Designing a nanobody against an XRE-family transcriptional regulator

The site on this target, a transcriptional regulator with an XRE-family helix-turn-helix domain, is a largely helical surface where leucine, methionine and phenylalanine lie among charged and polar side chains. A binder faces the problem of covering the nonpolar groups while leaving their polar neighbours with partners or access to water.

Target sequence: MRPRNNAAMQRYREEYHRCCGDLVRQLRTEKGWSLADFSRETGISVPWLRKFEENRLTTNYSMRLQMQMVQALGFGVMEIHQFYKRVDEMTETSVGPPPWLINNKKERTSKMGGSDRGSS

Starting nanobody: QVQLQESGGGLVQSGGSLRLSCAASRNILLLYELGWYRQAPGNQRELVASITFRGDTDYVDSVKGRFTISRDIAENTVYLQMNSLNPEDTAVYYCKGNFDLTRFNYDYWGKGTQVTVSS

Predicted starting complex, target first:
Amino acid sequence: MRPRNNAAMQRYREEYHRCCGDLVRQLRTEKGWSLADFSRETGISVPWLRKFEENRLTTNYSMRLQMQMVQALGFGVMEIHQFYKRVDEMTETSVGPPPWLINNKKERTSKMGGSDRGSS
Amino acid sequence: QVQLQESGGGLVQSGGSLRLSCAASRNILLLYELGWYRQAPGNQRELVASITFRGDTDYVDSVKGRFTISRDIAENTVYLQMNSLNPEDTAVYYCKGNFDLTRFNYDYWGKGTQVTVSS
Repeated sequence: MRPRNNAAMQRYREEYHRCCGDLVRQLRTEKGWSLADFSRETGISVPWLRKFEENRLTTNYSMRLQMQMVQALGFGVMEIHQFYKRVDEMTETSVGPPPWLINNKKERTSKMGGSDRGSS
Repeated sequence: QVQLQESGGGLVQSGGSLRLSCAASRNILLLYELGWYRQAPGNQRELVASITFRGDTDYVDSVKGRFTISRDIAENTVYLQMNSLNPEDTAVYYCKGNFDLTRFNYDYWGKGTQVTVSS
């Protein structure tokens, strides 16, 4: 296994999820909603919502549930990209740009070798 | 909700330095624009310096080159380094946080910390 940006990719993904949870919590609390209120508005269980906001979910298999939460917070079809754009900005500010974008910019201009289809 | 607590104010002689701190009750520095405002007796509260969640800074002309706003995201704290202080800098200094995303716009203020510059 060659040295890749696996640690950097993991750090970026972990921070992305942390930022997403922080933003959801911020928006929920500014609306004056308890987790019980949020659960009622989304149909999502309180334990799941708590784990999401605290970045304790182990997978992102709940993308549909994430979008339900974000829509309930006020991000309709025309606005939902602004939520995720903000999460990207928060993540990049915290840990730097996505590692796969860095690999595309400067370090590969002169080389023809090496597929970048590694782990993700 | 979000609570902001200023510290570091006090009495200092002209030409001296002080460092103010603003500690937030939650990790908000990636969410909020943070800023320092000041109000001297009889005057309106005025912006001194600000820092966006992205880290971009701005200053009022009267403090450029003397004051520096900075932050420590891990410590959830924003700082104002004040150098070359003069009596005109005497005021209560307030920390302000603003959250602004689409239709969501919320302001929070600290209680303030007194800075007094003697001649």

Every structure here is modelled, and every verdict on binding is a prediction drawn from that modelling, not a measurement. Residues are numbered sequentially along each chain, not by an antibody scheme. Mutations are always in the nanobody, and each design is made from and compared with the parent sequence, the best one so far.

The first design has tyrosine in place of Phe53, which rests on target Arg86 and Glu89 from CDR2, and proline in place of Phe99, which covers target Leu23, Gln26 and Leu27 from CDR3. Next to the parent sequence, it is predicted to bind worse. No reliable pose emerges. Proline may remove packing and distort the loop, but its effect cannot be separated from the tyrosine's.

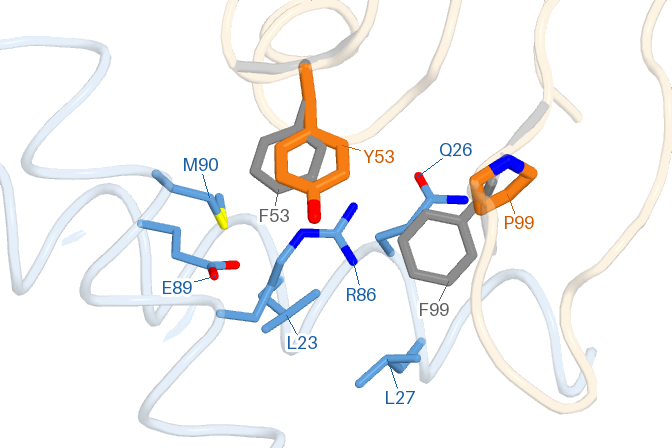
Tyrosine in place of Phe53 and proline in place of Phe99 on the parent pose, with old side chains gray, new ones orange, and target residues including Leu23, Leu27 and Arg86 blue. The close-ups each come from a single predicted structure, whose polar contacts are dashed; the discussion ignores those that don't recur across predictions.

Next comes tyrosine in place of Arg54, a CDR2 residue that forms a salt bridge with target Glu89. In a phrase, the prediction is far better, and this becomes the parent sequence. The pose shifts and Tyr54 lies against target Met112. Binder Asn27 gains a hydrogen bond to target Asp22, and binder Gln1 gains backbone bonds to target Gln26 and Thr29, while some CDR1 contacts lapse. The benefit may owe more to this reseating than to the ring itself.

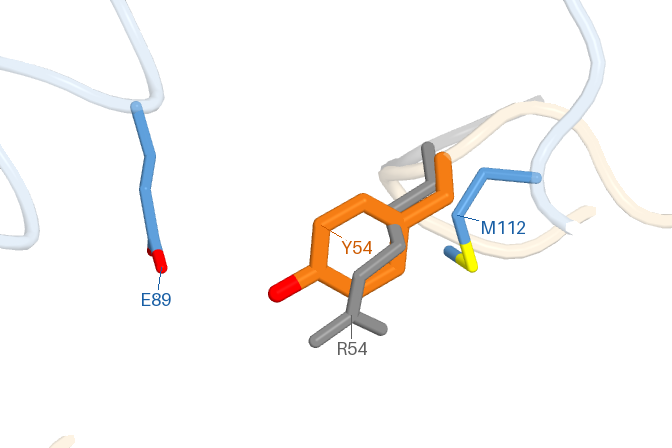
Tyrosine in place of Arg54, overlaid in the new pose, with target Glu89 and Met112.

Valine in place of Arg26 is paired with isoleucine in place of Phe99. The CDR1 arginine bridges to target Asp22 and lies along target Arg25, while the phenylalanine still covers target Leu23, Gln26 and Leu27. For this design, binding is expected to deteriorate sharply. The complex cannot be modelled with confidence, so neither mutation can be singled out.

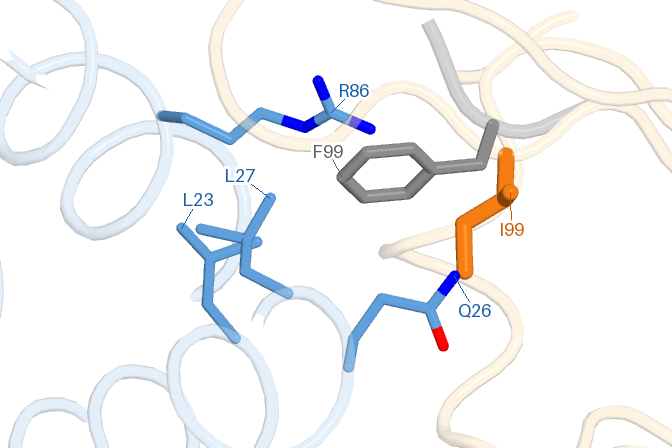
Isoleucine in place of Phe99 on the parent pose, with target Leu23, Gln26 and Leu27.

Another design puts asparagine in place of Tyr32, which leans on target Arg86 from CDR1, and serine in place of Asp100, which makes a backbone hydrogen bond to that arginine from CDR3. The modelled interaction is strengthened, and both mutations are carried forward. Asn32 now hydrogen-bonds to the arginine, Ser100 keeps the backbone bond, and binder Gln1 adds one to target Glu30. A small polar partner may suit the arginine better than a ring, though neither mutation is tested alone.

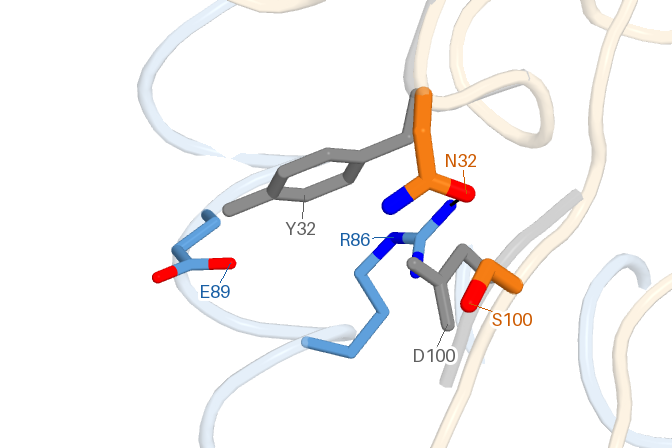
Asparagine in place of Tyr32 and serine in place of Asp100, with target Arg86 and Glu89.

Within CDR1, lysine goes in place of Asn27 and arginine in place of Leu30. The asparagine bonds to target Asp22; the leucine nestles among target Asp22, Leu23, Gln26 and Met90, with a backbone bond to Arg86. The bottom line is much poorer predicted binding. There is no trustworthy pose, but two long cations may be hard to accommodate on a partly nonpolar patch near target arginines.

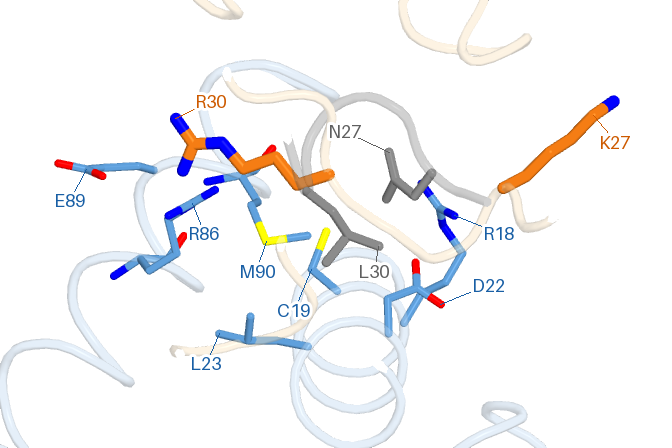
Lysine in place of Asn27 and arginine in place of Leu30 on the parent pose, with target Asp22, Leu23, Arg86 and Met90.

Serine in place of Tyr54 shortens a side chain that now hydrogen-bonds to target Glu89. Should this mutation be made, recognition is predicted to continue about unaltered, and the parent sequence stays. Ser54 holds no steady contact, and binder Gln1 loses its bond to target Gln26. The tyrosine's own contact therefore seems dispensable in this background.

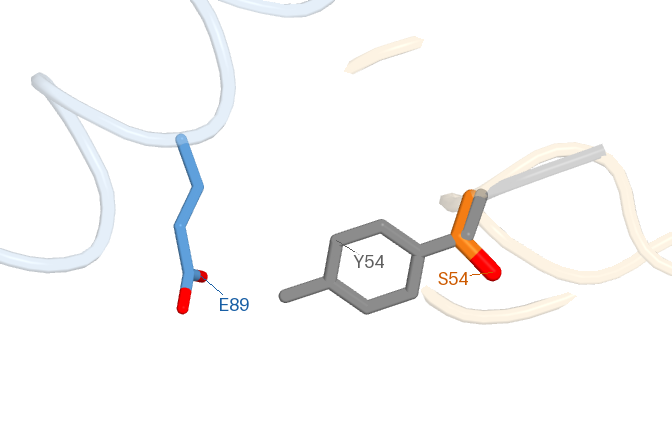
Serine in place of Tyr54, with target Glu89.

Aspartate in place of Phe53 replaces a ring that now spans target Glu89, Met90 and Thr93. Compared with the parent sequence, this design binds worse in the model. Asp53 sits close to the negative charge of target Glu89, so repulsion probably compounds the loss of nonpolar packing.

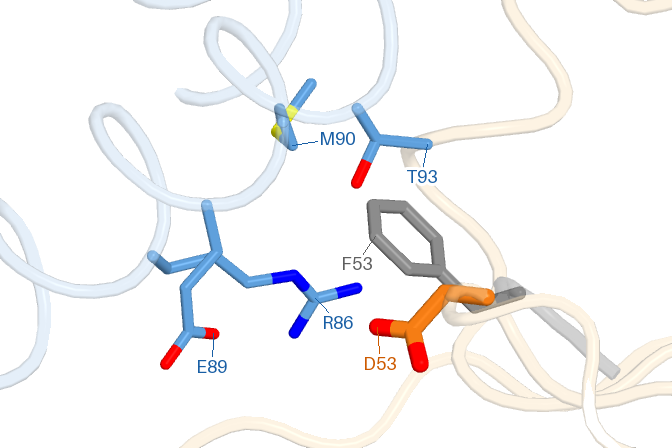
Aspartate in place of Phe53, with target Glu89, Met90 and Thr93.

Methionine in place of Leu29 comes with arginine in place of Ser100. The CDR1 leucine touches target Met90, Thr93 and Ser94, and the serine has its backbone bond to target Arg86. In a word, the forecast is worse. Arg100 keeps that bond, while Met29 gains a similar one but loses target Ser94. A looser fit at position 29 or added positive charge near the target arginine could be responsible.

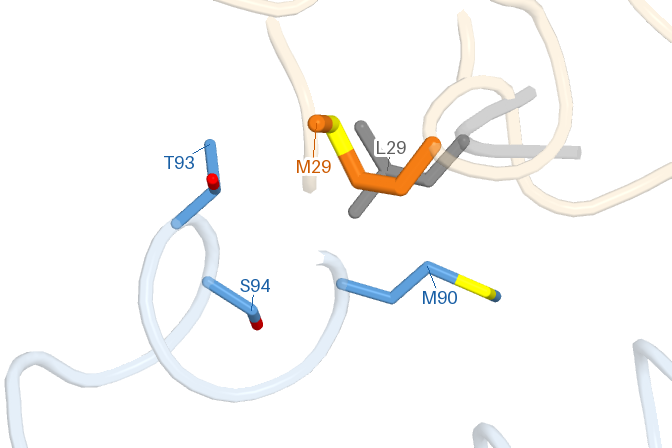
Methionine in place of Leu29, with target Met90, Thr93 and Ser94.

Phenylalanine in place of Leu30 enlarges the side chain lodged among target Asp22, Leu23, Gln26 and Met90. Here, computed binding deteriorates greatly. The ring keeps the same neighbours, but binder Leu101 loses target Leu23 and binder Phe104 picks up target Gly74. The extra bulk may displace CDR3, although these modest changes do not fully explain so large a drop.

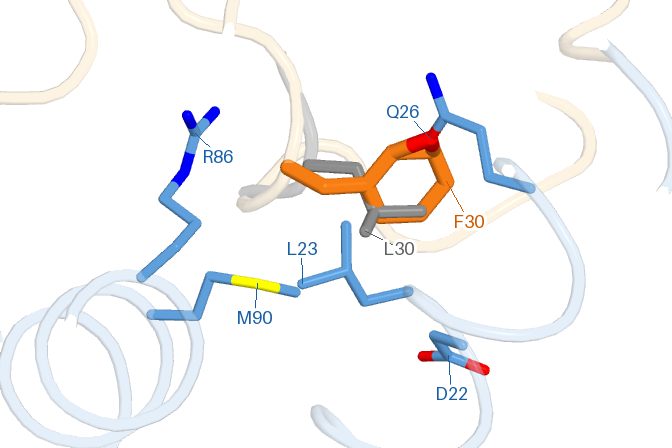
Phenylalanine in place of Leu30, overlaid in the new pose, with target Asp22, Leu23, Gln26 and Met90.

In CDR3, methionine in place of Phe99 accompanies aspartate in place of Leu101. Both original residues touch target Leu23, and the leucine also meets target Phe75 and Arg86. The predicted interaction is severely weakened. The nanobody adopts a different pose, where Met99 has no lasting contact and Asp101 only grazes target Lys85. The cost of burying a carboxylate on nonpolar surface is a plausible cause, as is the missing ring.

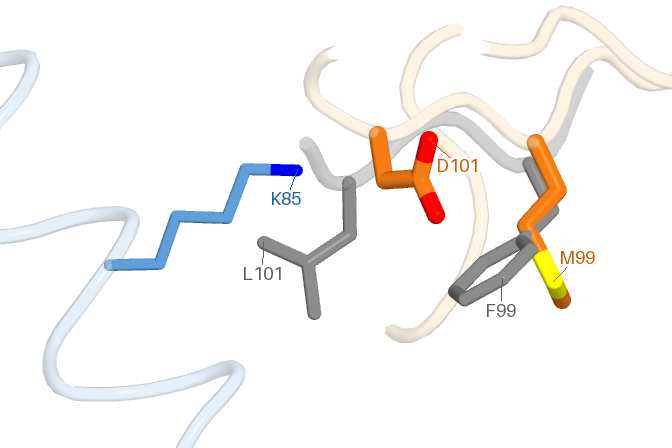
Methionine in place of Phe99 and aspartate in place of Leu101, overlaid in the new pose, with target Lys85.

Leucine in place of Arg26, which lies along target Arg25, is combined with aspartate in place of Leu31, which just brushes target Arg86 from CDR1. The upshot is far poorer predicted binding. No dependable pose is found, and the sparse contacts of the original residues do not explain the loss.

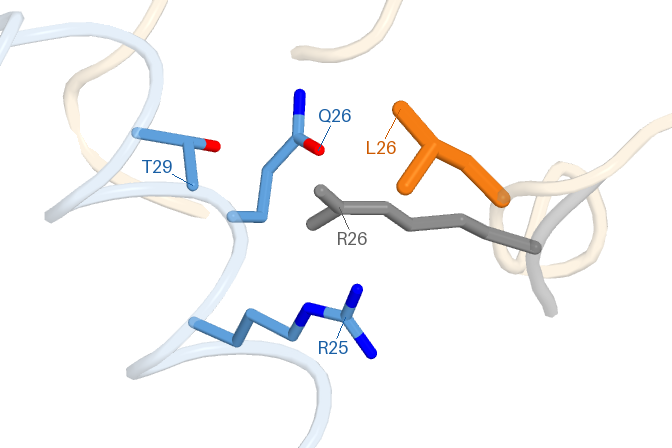
Leucine in place of Arg26 on the parent pose, with target Arg25, Gln26 and Thr29.

Asparagine in place of Leu30 and leucine in place of Phe53 alter two residues that both touch target Met90. With these mutations made, recognition is expected to deteriorate. Asn30 keeps target Asp22 and Gln26 but lets go of Leu23 and Met90, and Leu53 trades the ring's partners for target Arg86. Both retreat from the methionine, which suggests that covering it matters.

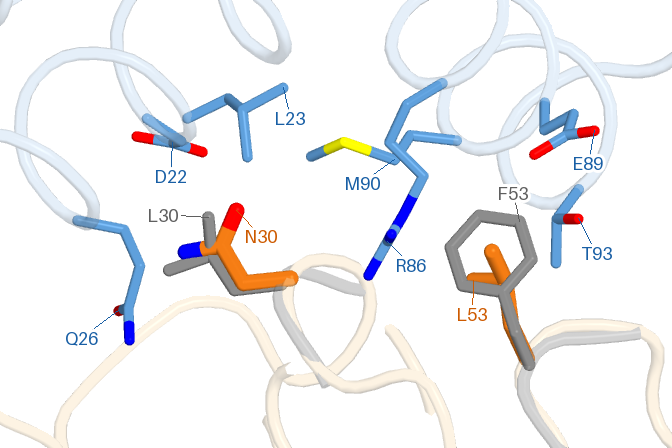
Asparagine in place of Leu30 and leucine in place of Phe53, overlaid in the new pose, with target Leu23, Arg86 and Met90.

Leucine in place of Phe99 changes only the residue over target Leu23, Gln26 and Leu27. Beside the parent sequence, this design is predicted to bind far worse. Leu99 makes only glancing contact with target Gln26, Leu27 and Arg86, and new packing by binder Tyr54, Leu101 and Thr102 does not compensate. Hydrophobicity alone seems insufficient without the reach and flat face of the ring.

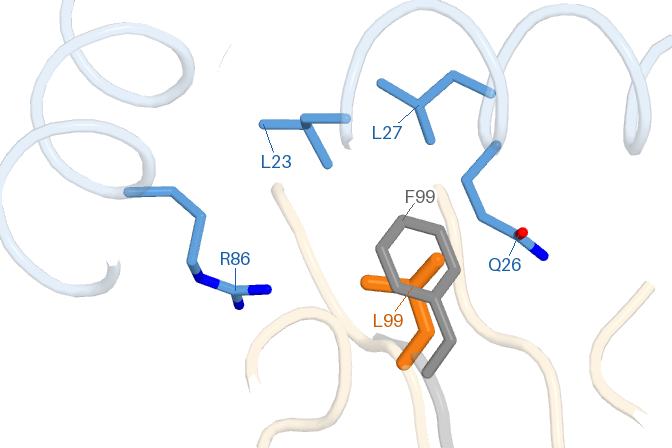
Leucine in place of Phe99, with target Leu23, Gln26, Leu27 and Arg86.

Arginine in place of Tyr54, which bonds to target Glu89, is joined by threonine in place of Tyr106, which rests on target Glu30 from CDR3. The computed interaction is strengthened, and this becomes the parent sequence. Arg54 has no stable partner, while Thr106 hydrogen-bonds to target Glu30. Binder Phe99 and Phe104 close in on that glutamate, although binder Tyr108 stops packing against it and binder Gln1 loses two bonds. The contacts point toward the smaller threonine, but no design isolates it.

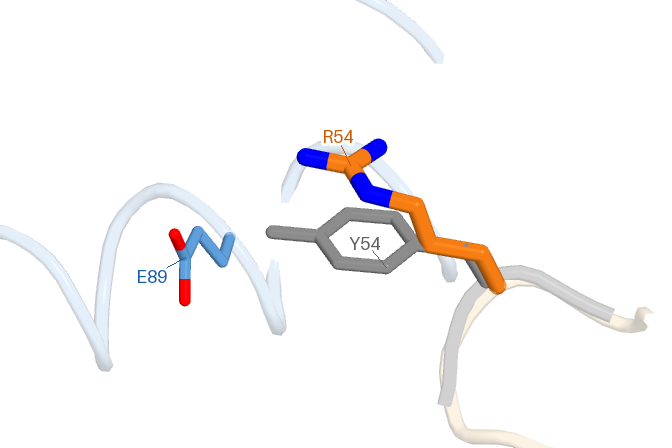
Arginine in place of Tyr54, with target Glu89.

Glycine in place of Arg26 removes the side chain lying against the like-charged target Arg25. For this design, predicted binding persists essentially unchanged, and the parent sequence is kept. Gly26 makes no steady contact, and binder Thr106 adds packing against target Glu30. Lost packing and relieved repulsion at position 26 may roughly cancel.

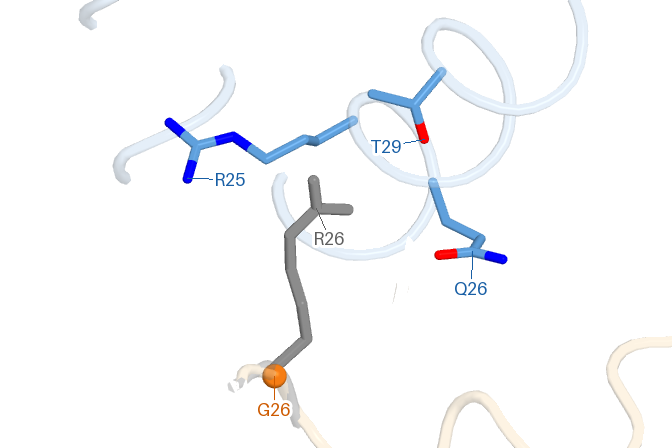
Glycine in place of Arg26, with target Arg25, Gln26 and Thr29.

Tyrosine in place of Leu29 brings a ring to the position touching target Met90, Thr93 and Ser94. Summed up in a word, the prediction is worse. Tyr29 keeps those partners, reaches target Cys19 and bonds to target Asp22, but binder Phe53 loses target Met90. The larger residue may gain its contacts at the expense of the fit nearby.

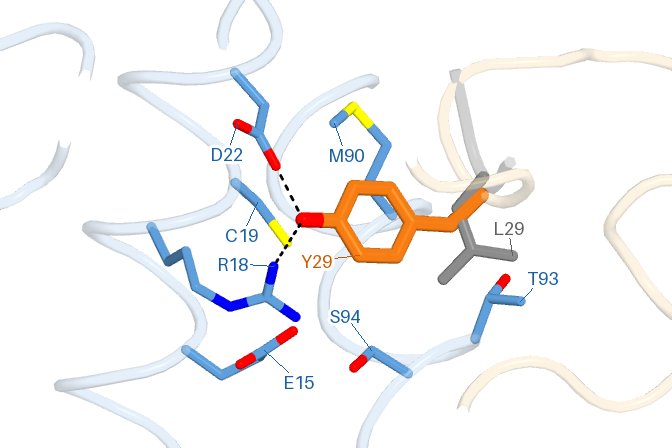
Tyrosine in place of Leu29, with target Cys19, Asp22, Met90, Thr93 and Ser94.

Isoleucine in place of Leu29, on that same patch, is tried with phenylalanine in place of Leu101, which meets target Leu23, Phe75 and Arg86. Binding is expected to deteriorate. Ile29 loses target Ser94. Phe101 adds target Leu27, Gln82 and Phe83, yet binder Phe104 parts from target Phe75. Either crowding in CDR3 or the altered branching at position 29 could account for it.

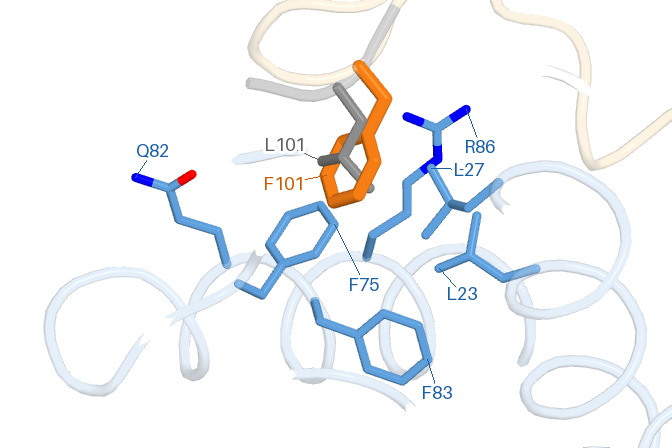
Phenylalanine in place of Leu101, with target Leu23, Leu27, Phe75 and Phe83.

Isoleucine in place of Leu29, beside target Met90, Thr93 and Ser94, is also paired with leucine in place of Thr106, which bonds to target Glu30. The net result is poorer predicted binding. Ile29 again misses target Ser94, and Leu106 touches the glutamate without bonding to it. Binder Phe99 and Phe104 lose target Glu30 and Phe75, respectively. Both mutations may contribute.

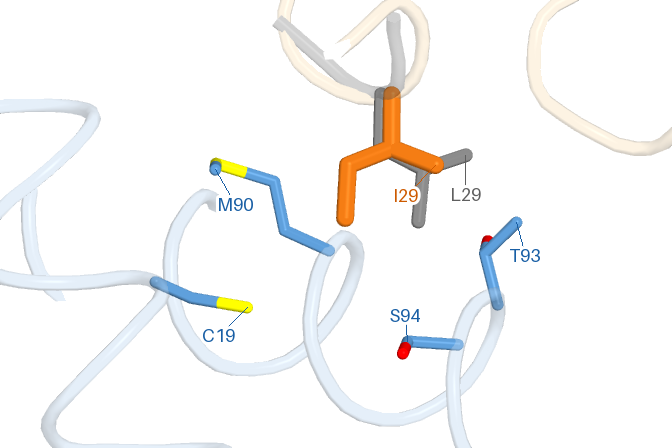
Isoleucine in place of Leu29, with target Cys19, Met90, Thr93 and Ser94.

The best design overall is the one that restores Arg54 and introduces Thr106: QVQLQESGGGLVQSGGSLRLSCAASRNILLLNELGWYRQAPGNQRELVASITFRGDTDYVDSVKGRFTISRDIAENTVYLQMNSLNPEDTAVYYCKGNFSLTRFNTDYWGKGTQVTVSS

It differs from the start by asparagine in place of Tyr32, serine in place of Asp100 and threonine in place of Tyr106. Its interface is modelled with confidence, and it is predicted to bind far better than the starting nanobody.

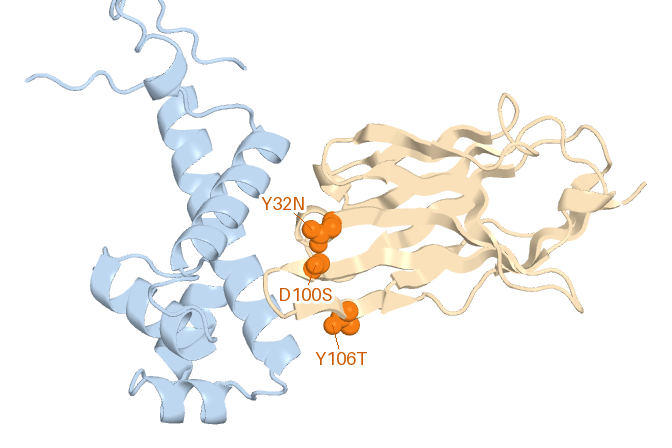
The whole final complex, with the target pale blue, the binder pale orange and the side chains that differ from the start as orange spheres.

The predictions favor a closely fitted nonpolar core. Binder Phe99 covers target Leu23 and Leu27, and every design that replaces it fares worse. Binder Leu30 spans target Leu23 and Met90, binder Leu29 and Phe53 cover target Met90 and Thr93, and binder Leu101 and Phe104 meet target Phe75. Among the residues tried, phenylalanine is preferred at binder positions 53 and 99 and leucine at 29, 30 and 101, though the evidence for 101 comes only from paired mutations.

Around that core, the predictions favor small, neutral hydrogen-bonding residues: binder Asn32 and Ser100 at target Arg86, the latter through a backbone bond, and binder Thr106 at target Glu30. Binder positions 26 and 54 can tolerate glycine and serine, respectively. The changes to avoid are charges in the core, an acid beside target Glu89, smaller substitutes for the phenylalanines, and rings in place of the core leucines, even when they touch more of the target.